The target is UPF0102 protein FRC0190_01549 from Corynebacterium: MAARHNHYLAVLGEDFVAQQYANEGYDITARNVAFSVGEIDIIATSPQGEVVFIEVKTRSSSLMDAAEAVTPTKMRKIHRAASIWLQGKPFADIRFDVVAVHVDEYGELDMTRYQGVEYGAC

The starting binder is a nanobody, numbered sequentially along its chain: QVKLQESGGGLVQPGGSLRLSCASSVPIYKAIGMGWYRQAPGKQRELVAGIIIKISTFYADSVKGRFTISRDDAKNTVFLQMNSLTTEDTAVYYCNAFFIHDDADEDYWGQGTQVTVSS

Predicted structure:
């Protein structure tokens, strides 16, 4: 019932997060990037050139539950997908973000951003 | 409590068109999402098209350019215009609506309407 049957929530939350990053000056470089080893919801580039890999979790329930839903296995898949995506691209500082999105009954959204460890130069 | 009733299915020749309707017993502007799914014999139910609150529409790749989803809030009805039909579109088509109710999610399904594309 939850995540797979709630495609509406997933699309709604991902679009909201992309808009928020864009409003903060990020370039939304790619969305829904998938490889056999893993997938990434949003890839954004900061005005300073930092590349941010973003995982979005959208829930109608508590924000705490959404933040706790990203497992070590899921993070490993995100890191693998990021590595593939970065092949052949110019060096950039990288960061992994997890964004919890809450949707209320009127379709109003808010988010909590959990910034991860930035990946530096080689 | 929410009731969805599909109509407009039937038999049509390849290349033909049908317009499906899904009438809701409650205001549809409150739905987080509404859409159409289909299930062919021996296959799993699959998403065909949807409308998401505050966002535009989306479509399965197999129907993009041929199908159009729309809504009429005053009539509490969602439509699926199906053009250039092929035998691969033969399925039972289900209307679906998703609402949030306090901290509970509610997912509603219609009874389905048969679409048969046959020579």

The site combines a helical stretch of the target (H7, Y8, L9, V11, L12, D15) with loop and strand residues, including N6, S60, V103 to E105 and G107. Initially, binder G35, I52, F58, N96 and F98 surrounded target Y8, while I100, D102 and D105 in CDR3 reached the patch around target S60 and E105. All structures here, and all gains, losses and ties, are computed estimates rather than measurements.

## Variant 1

I32L in CDR1, K54S in CDR2 and D107E in CDR3 together came out ahead of the starting design in the prediction. Position 32 went from grazing several target residues to resting against L9, and framework Y37 gained a hydrogen bond to target H7. S54 gave up the lysine's contact with target G107 and its salt bridge to E108, while residue 107 of the binder had no stable contact before or after. No single replacement can be credited, and all were carried forward.

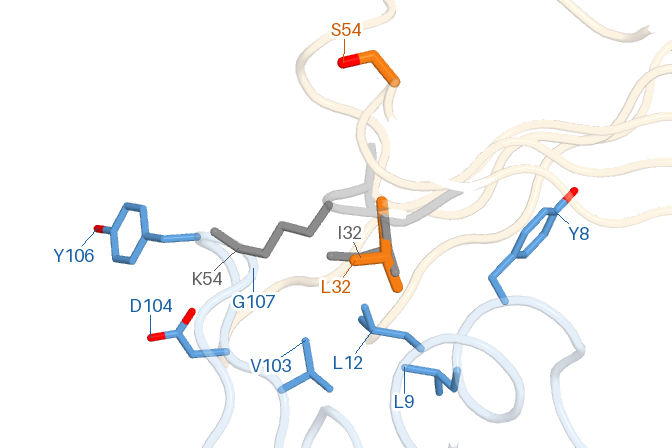
I32L and K54S near target L9, L12 and G107, with old side chains gray, new ones orange and target residues blue. Dashes in these pictures mark polar contacts in a single prediction; the text follows the consensus of the predictions, so the two can differ.

## Variant 2

L32F, G35Y and I51L ranked far below the running best. No reliable binding pose emerged. Previously, L32 had lain against target L9, the G35 backbone had hydrogen-bonded to target Y8, and I51 had skimmed that ring. The added aromatic bulk may have crowded the helix.

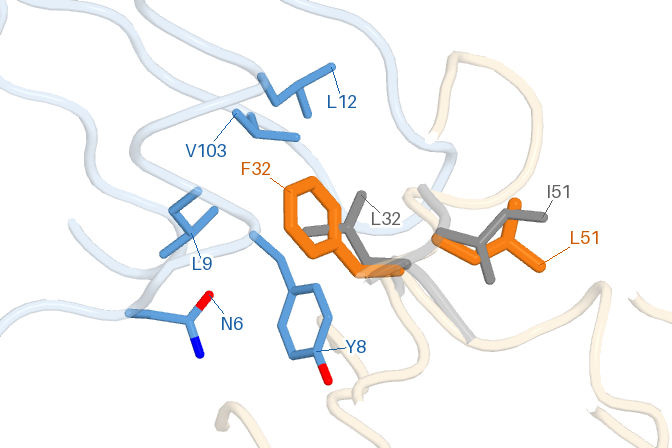
L32F and I51L overlaid on the earlier pose, near target Y8, L9 and L12.

## Variant 3

Combining L32E, G50W and F98I gave a design expected to be a much weaker binder. Its placement was uncertain. The set put a charge where leucine had met target L9, a large ring where CDR2 had brushed target Y8, and a smaller side chain where F98 had covered target N6, Y8 and L9. Any of these could have hurt.

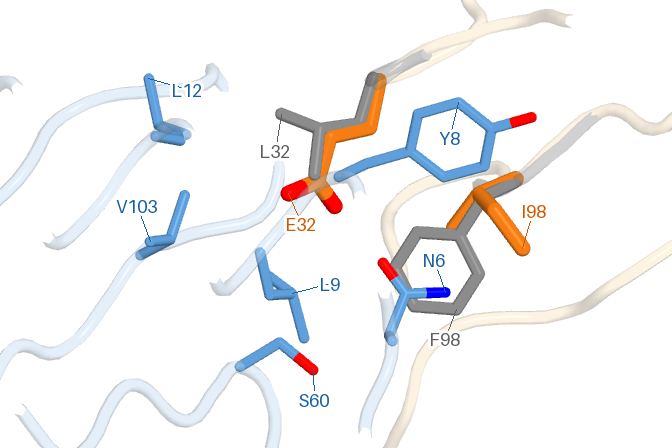
F98I and L32E on the earlier pose, beside target N6, Y8 and L9.

## Variant 4

N96T, in CDR3, fell far behind in the prediction. The asparagine had both hydrogen-bonded to target Y8 and pressed against it, whereas threonine yielded no dependable complex. Being polar was apparently not enough, perhaps because the amide's reach and geometry mattered.

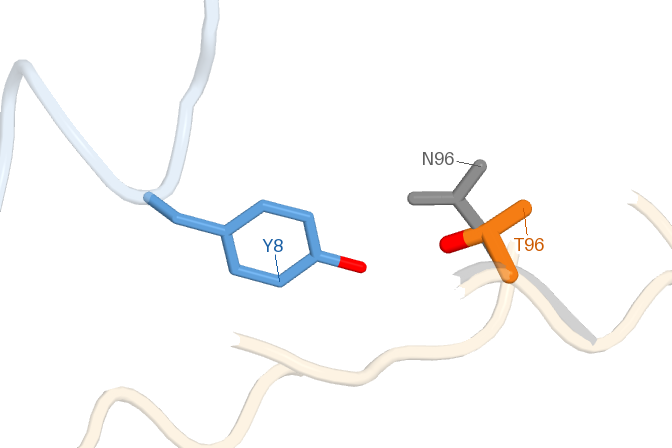
N96T superimposed on the earlier pose at target Y8.

## Variant 5

I53K ranked higher and became the running best. This CDR2 isoleucine had only grazed target G107, and the lysine made no lasting contact, so the contacts do not explain the gain. A charged side chain may simply suit a position with little to bury.

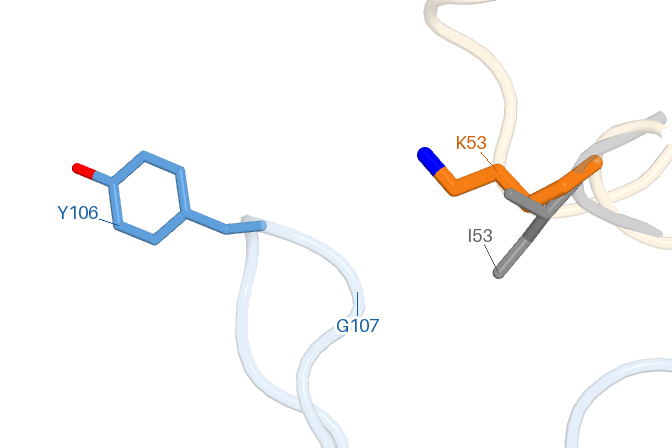
I53K near target Y106 and G107.

## Variant 6

With G33K, the design was expected to bind much more weakly. The CDR1 glycine had lightly touched target Y8, and the variant could not be positioned reliably. Lysine may have lacked room, or the loop may have needed glycine's flexibility.

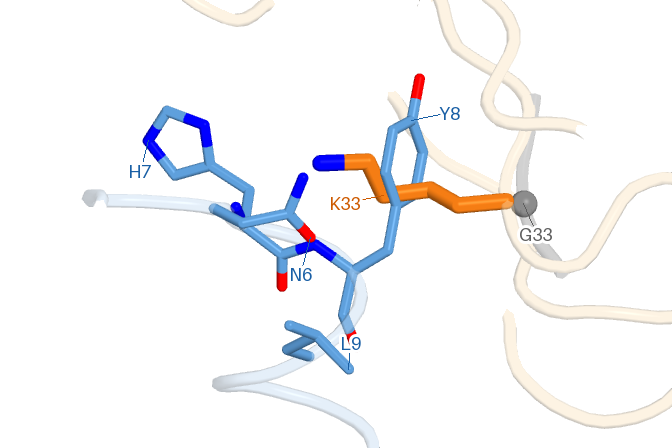
G33K placed on the earlier pose, beside target N6 to L9.

## Variant 7

The CDR3 replacements N96F, D102N and E107D came out behind in the prediction. F96 lay against target R4, H5 and Y8 but lost asparagine's hydrogen bonding to Y8. N102 kept the backbone hydrogen bond to target E105 and removed the like-charge pairing, though it no longer packed there. D107 traded the salt bridge that E107 had by then formed with target R4 for hydrogen bonds to H5 and the R4 backbone.

Despite other new contacts, binder L32 let go of target L9, and binder Y37 of target H7. The lost bonding at 96 is a plausible cause, given N96T, but was not isolated here.

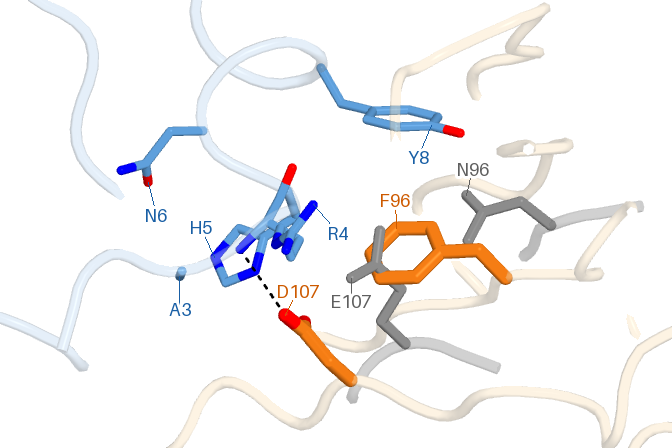
N96F and E107D near target R4, H5 and Y8.

## Variant 8

F58Y, in CDR2, ranked lower. Phenylalanine had spanned target H7, Y8 and V11, while tyrosine retained only V11. The pose shifted, bringing binder Y37 and L47 onto target Y8 and binder K53 onto target L12, but breaking the hydrogen bond from Y37 to target H7. The hydroxyl probably fitted poorly against the helix.

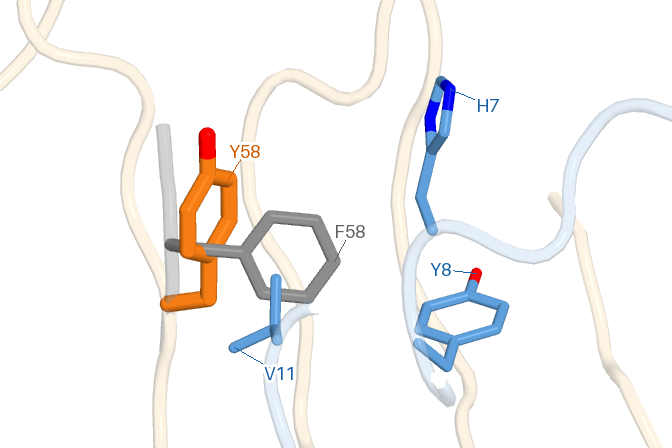
F58Y beside target H7, Y8 and V11.

## Variant 9

G35A was expected to be a weaker binder. Alanine preserved the backbone hydrogen bond to target Y8 and added packing against it, yet binder L32 and Y37 lost their packing on target L9 and H7, respectively. Even a methyl group seems to have disturbed the surrounding fit.

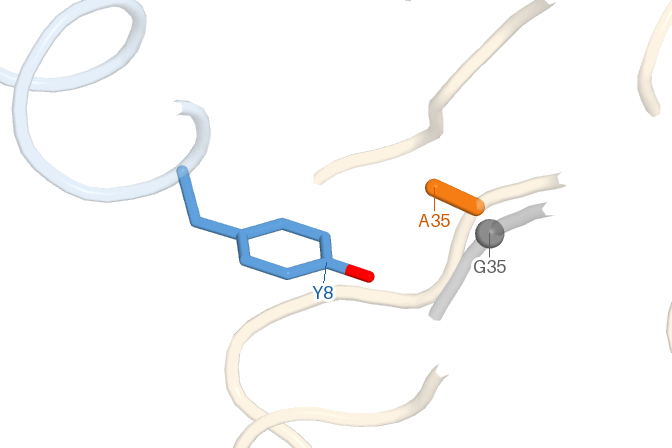
G35A next to target Y8.

## Variant 10

The prediction put F58T behind the running best. Threonine kept target V11 but lost H7 and Y8, and binder Y37 stopped resting on H7. Together with F58Y, this suggests that the position suits a side chain that is both large and nonpolar.

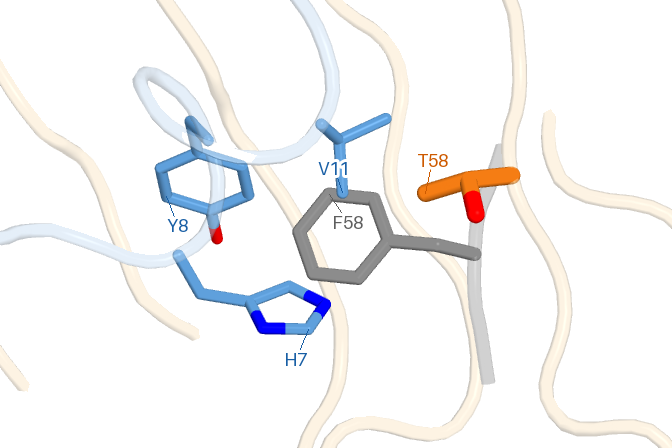
F58T with target H7, Y8 and V11.

## Variant 11

I100K ranked much lower. In CDR3, isoleucine had nestled against target S60, V103 and E105, and lysine left the binding pose unresolved. Although acidic E105 was nearby, this spot probably favored compact hydrophobic packing over an opposite charge.

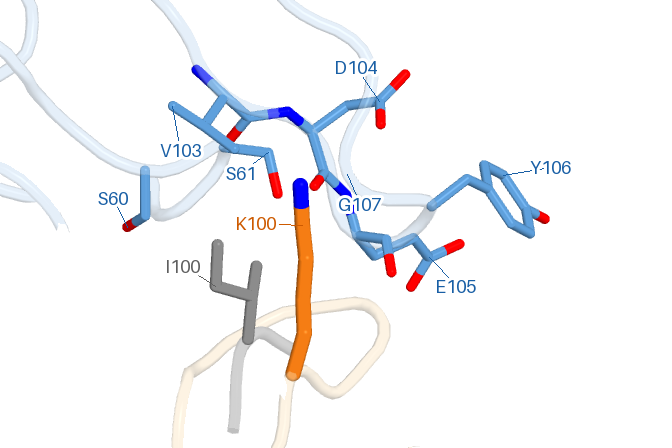
I100K on the earlier pose, near target S60, V103 and E105.

## Variant 12

S56L, in CDR2, was expected to be a stronger binder and was carried forward. Serine had only brushed target D15, whereas leucine lay across V11, L12 and D15. Covering this largely hydrophobic part of the helix likely explains the gain.

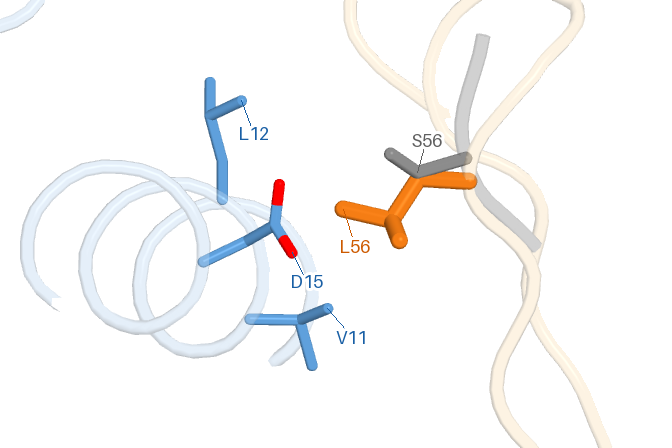
S56L against target V11, L12 and D15.

## Variant 13

G33Y, M34K and L56N together came out far behind in the prediction. No trustworthy pose was found. Both CDR1 positions had been in slight contact with target Y8, and L56 had covered target V11, L12 and D15. Crowding in CDR1 and the loss of a hydrophobic side chain are both possible causes.

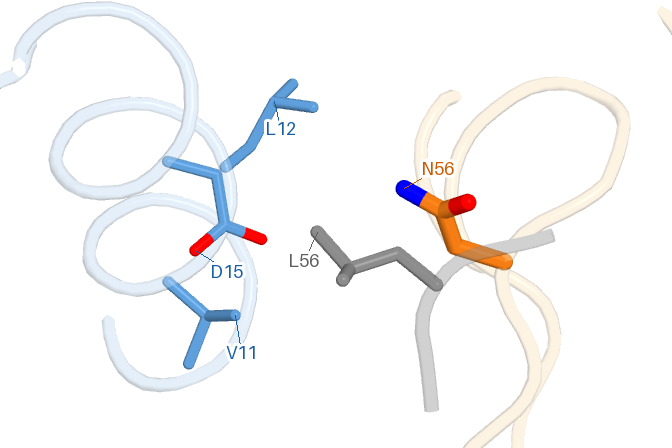
L56N near target V11, L12 and D15.

## Variant 14

F98Y ranked about level with the running best and was not kept. Tyrosine covered target N6, Y8 and L9 as phenylalanine had, and binder D105 gained a backbone hydrogen bond to target S62. Unlike position 58, this one appeared to accommodate a hydroxyl.

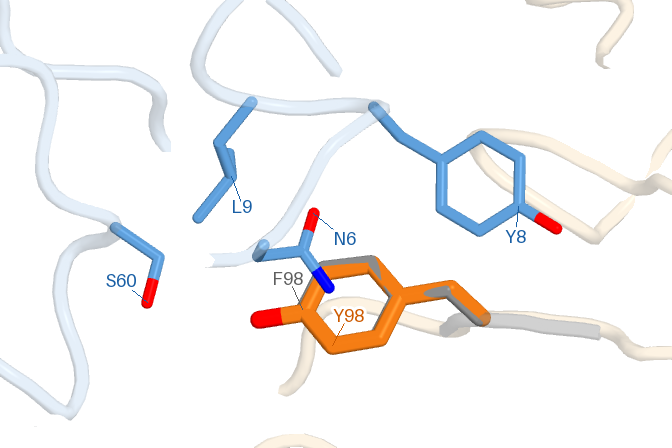
F98Y beside target N6, Y8, L9 and S60.

## Variant 15

K53I, restoring the original residue, was expected to give a far weaker binder. Lysine had only just reached target G107, yet with isoleucine the complex became uncertain. The direction agrees with variant 5, but the contacts cannot account for the size, especially as earlier designs had docked with I53.

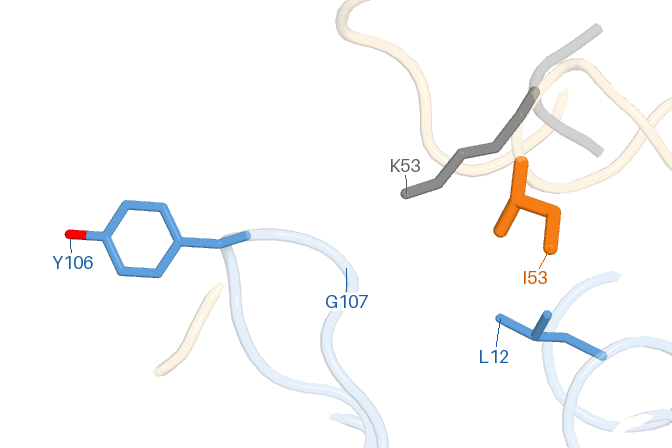
K53I overlaid on the earlier pose, near target L12, Y106 and G107.

## Variant 16

G35L dropped far down the ranking. Glycine's backbone had hydrogen-bonded to target Y8, and leucine gave no convincing arrangement. Alongside the milder loss with alanine, this suggests there was little room for any side chain here.

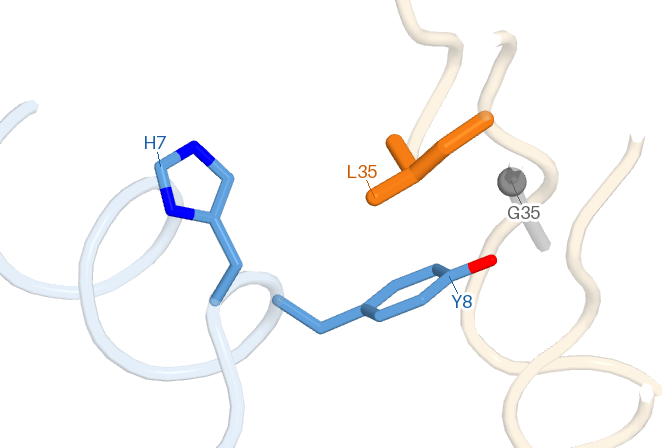
G35L near target H7 and Y8.

## Variant 17

F58S, I100R and H101S finished far behind in the prediction. The binder had no well-defined placement. The set removed the ring on target H7, Y8 and V11, put a charge against target V103, and changed a histidine that had skimmed target S61 and E105. The earlier single replacements make 58 and 100 the likelier causes.

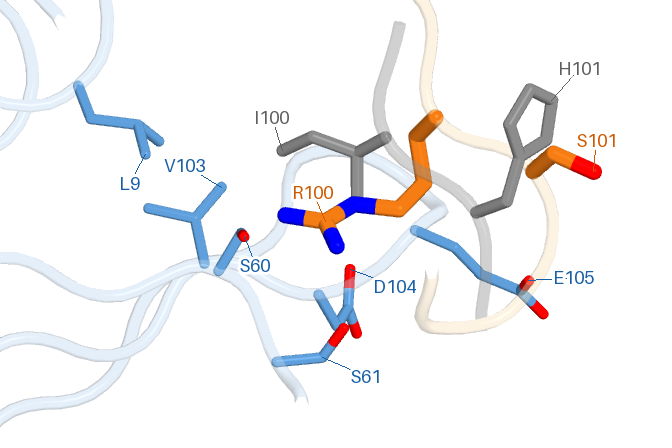
I100R and H101S on the earlier pose, near target S60, S61, V103 and E105.

## Variant 18

F98H ranked far lower. The phenylalanine's contacts with target N6, Y8 and L9 gave way to an unreliable pose. Since tyrosine was tolerated, histidine's smaller, more polar ring was probably a poor partner for Y8 and L9.

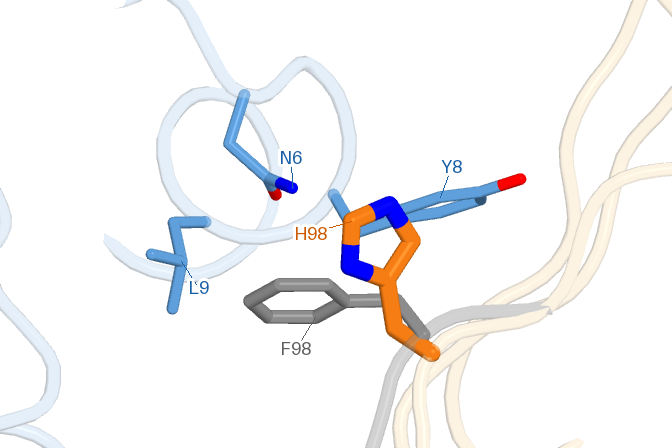
F98H superimposed on the earlier pose, beside target N6, Y8 and L9.

## The final design

The best design overall was variant 12, carrying I32L, I53K, K54S, S56L and D107E: QVKLQESGGGLVQPGGSLRLSCASSVPIYKALGMGWYRQAPGKQRELVAGIIKSILTFYADSVKGRFTISRDDAKNTVFLQMNSLTTEDTAVYYCNAFFIHDDADEEYWGQGTQVTVSS

It ranked far above the start, with moderate confidence in its predicted interface.

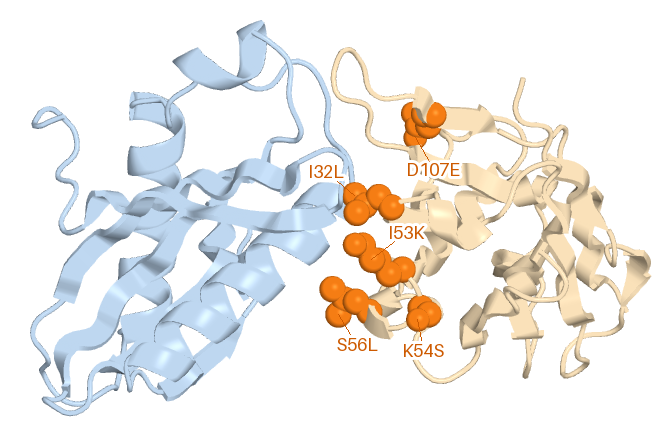
The final complex, with the target pale blue, the binder pale orange and side chains that differ from the start as orange spheres.

The predictions favor a close fit around target Y8: glycine at binder position 35, a hydrogen-bonding asparagine at 96, phenylalanine at 58, and phenylalanine or tyrosine at 98. Along the rest of the helix, they favor hydrophobic cover of target L9, V11 and L12 by binder L32, I52 and L56, with framework Y37 and L47 meeting target H7. At the neighboring patch, they favor isoleucine at 100 against target V103, flanked by hydrogen bonds from the binder's D102 backbone to target E105 and from binder D105 to target S60. Lysine is preferred to isoleucine at 53, for unclear reasons.

The modelled outcomes argue against side chains at 35, bulk at 33, positive charge at 100, and smaller or more polar residues at 58. They also discourage threonine at 96 and histidine at 98. Added contacts were not enough when the existing fit against target H7, Y8 and L9 suffered.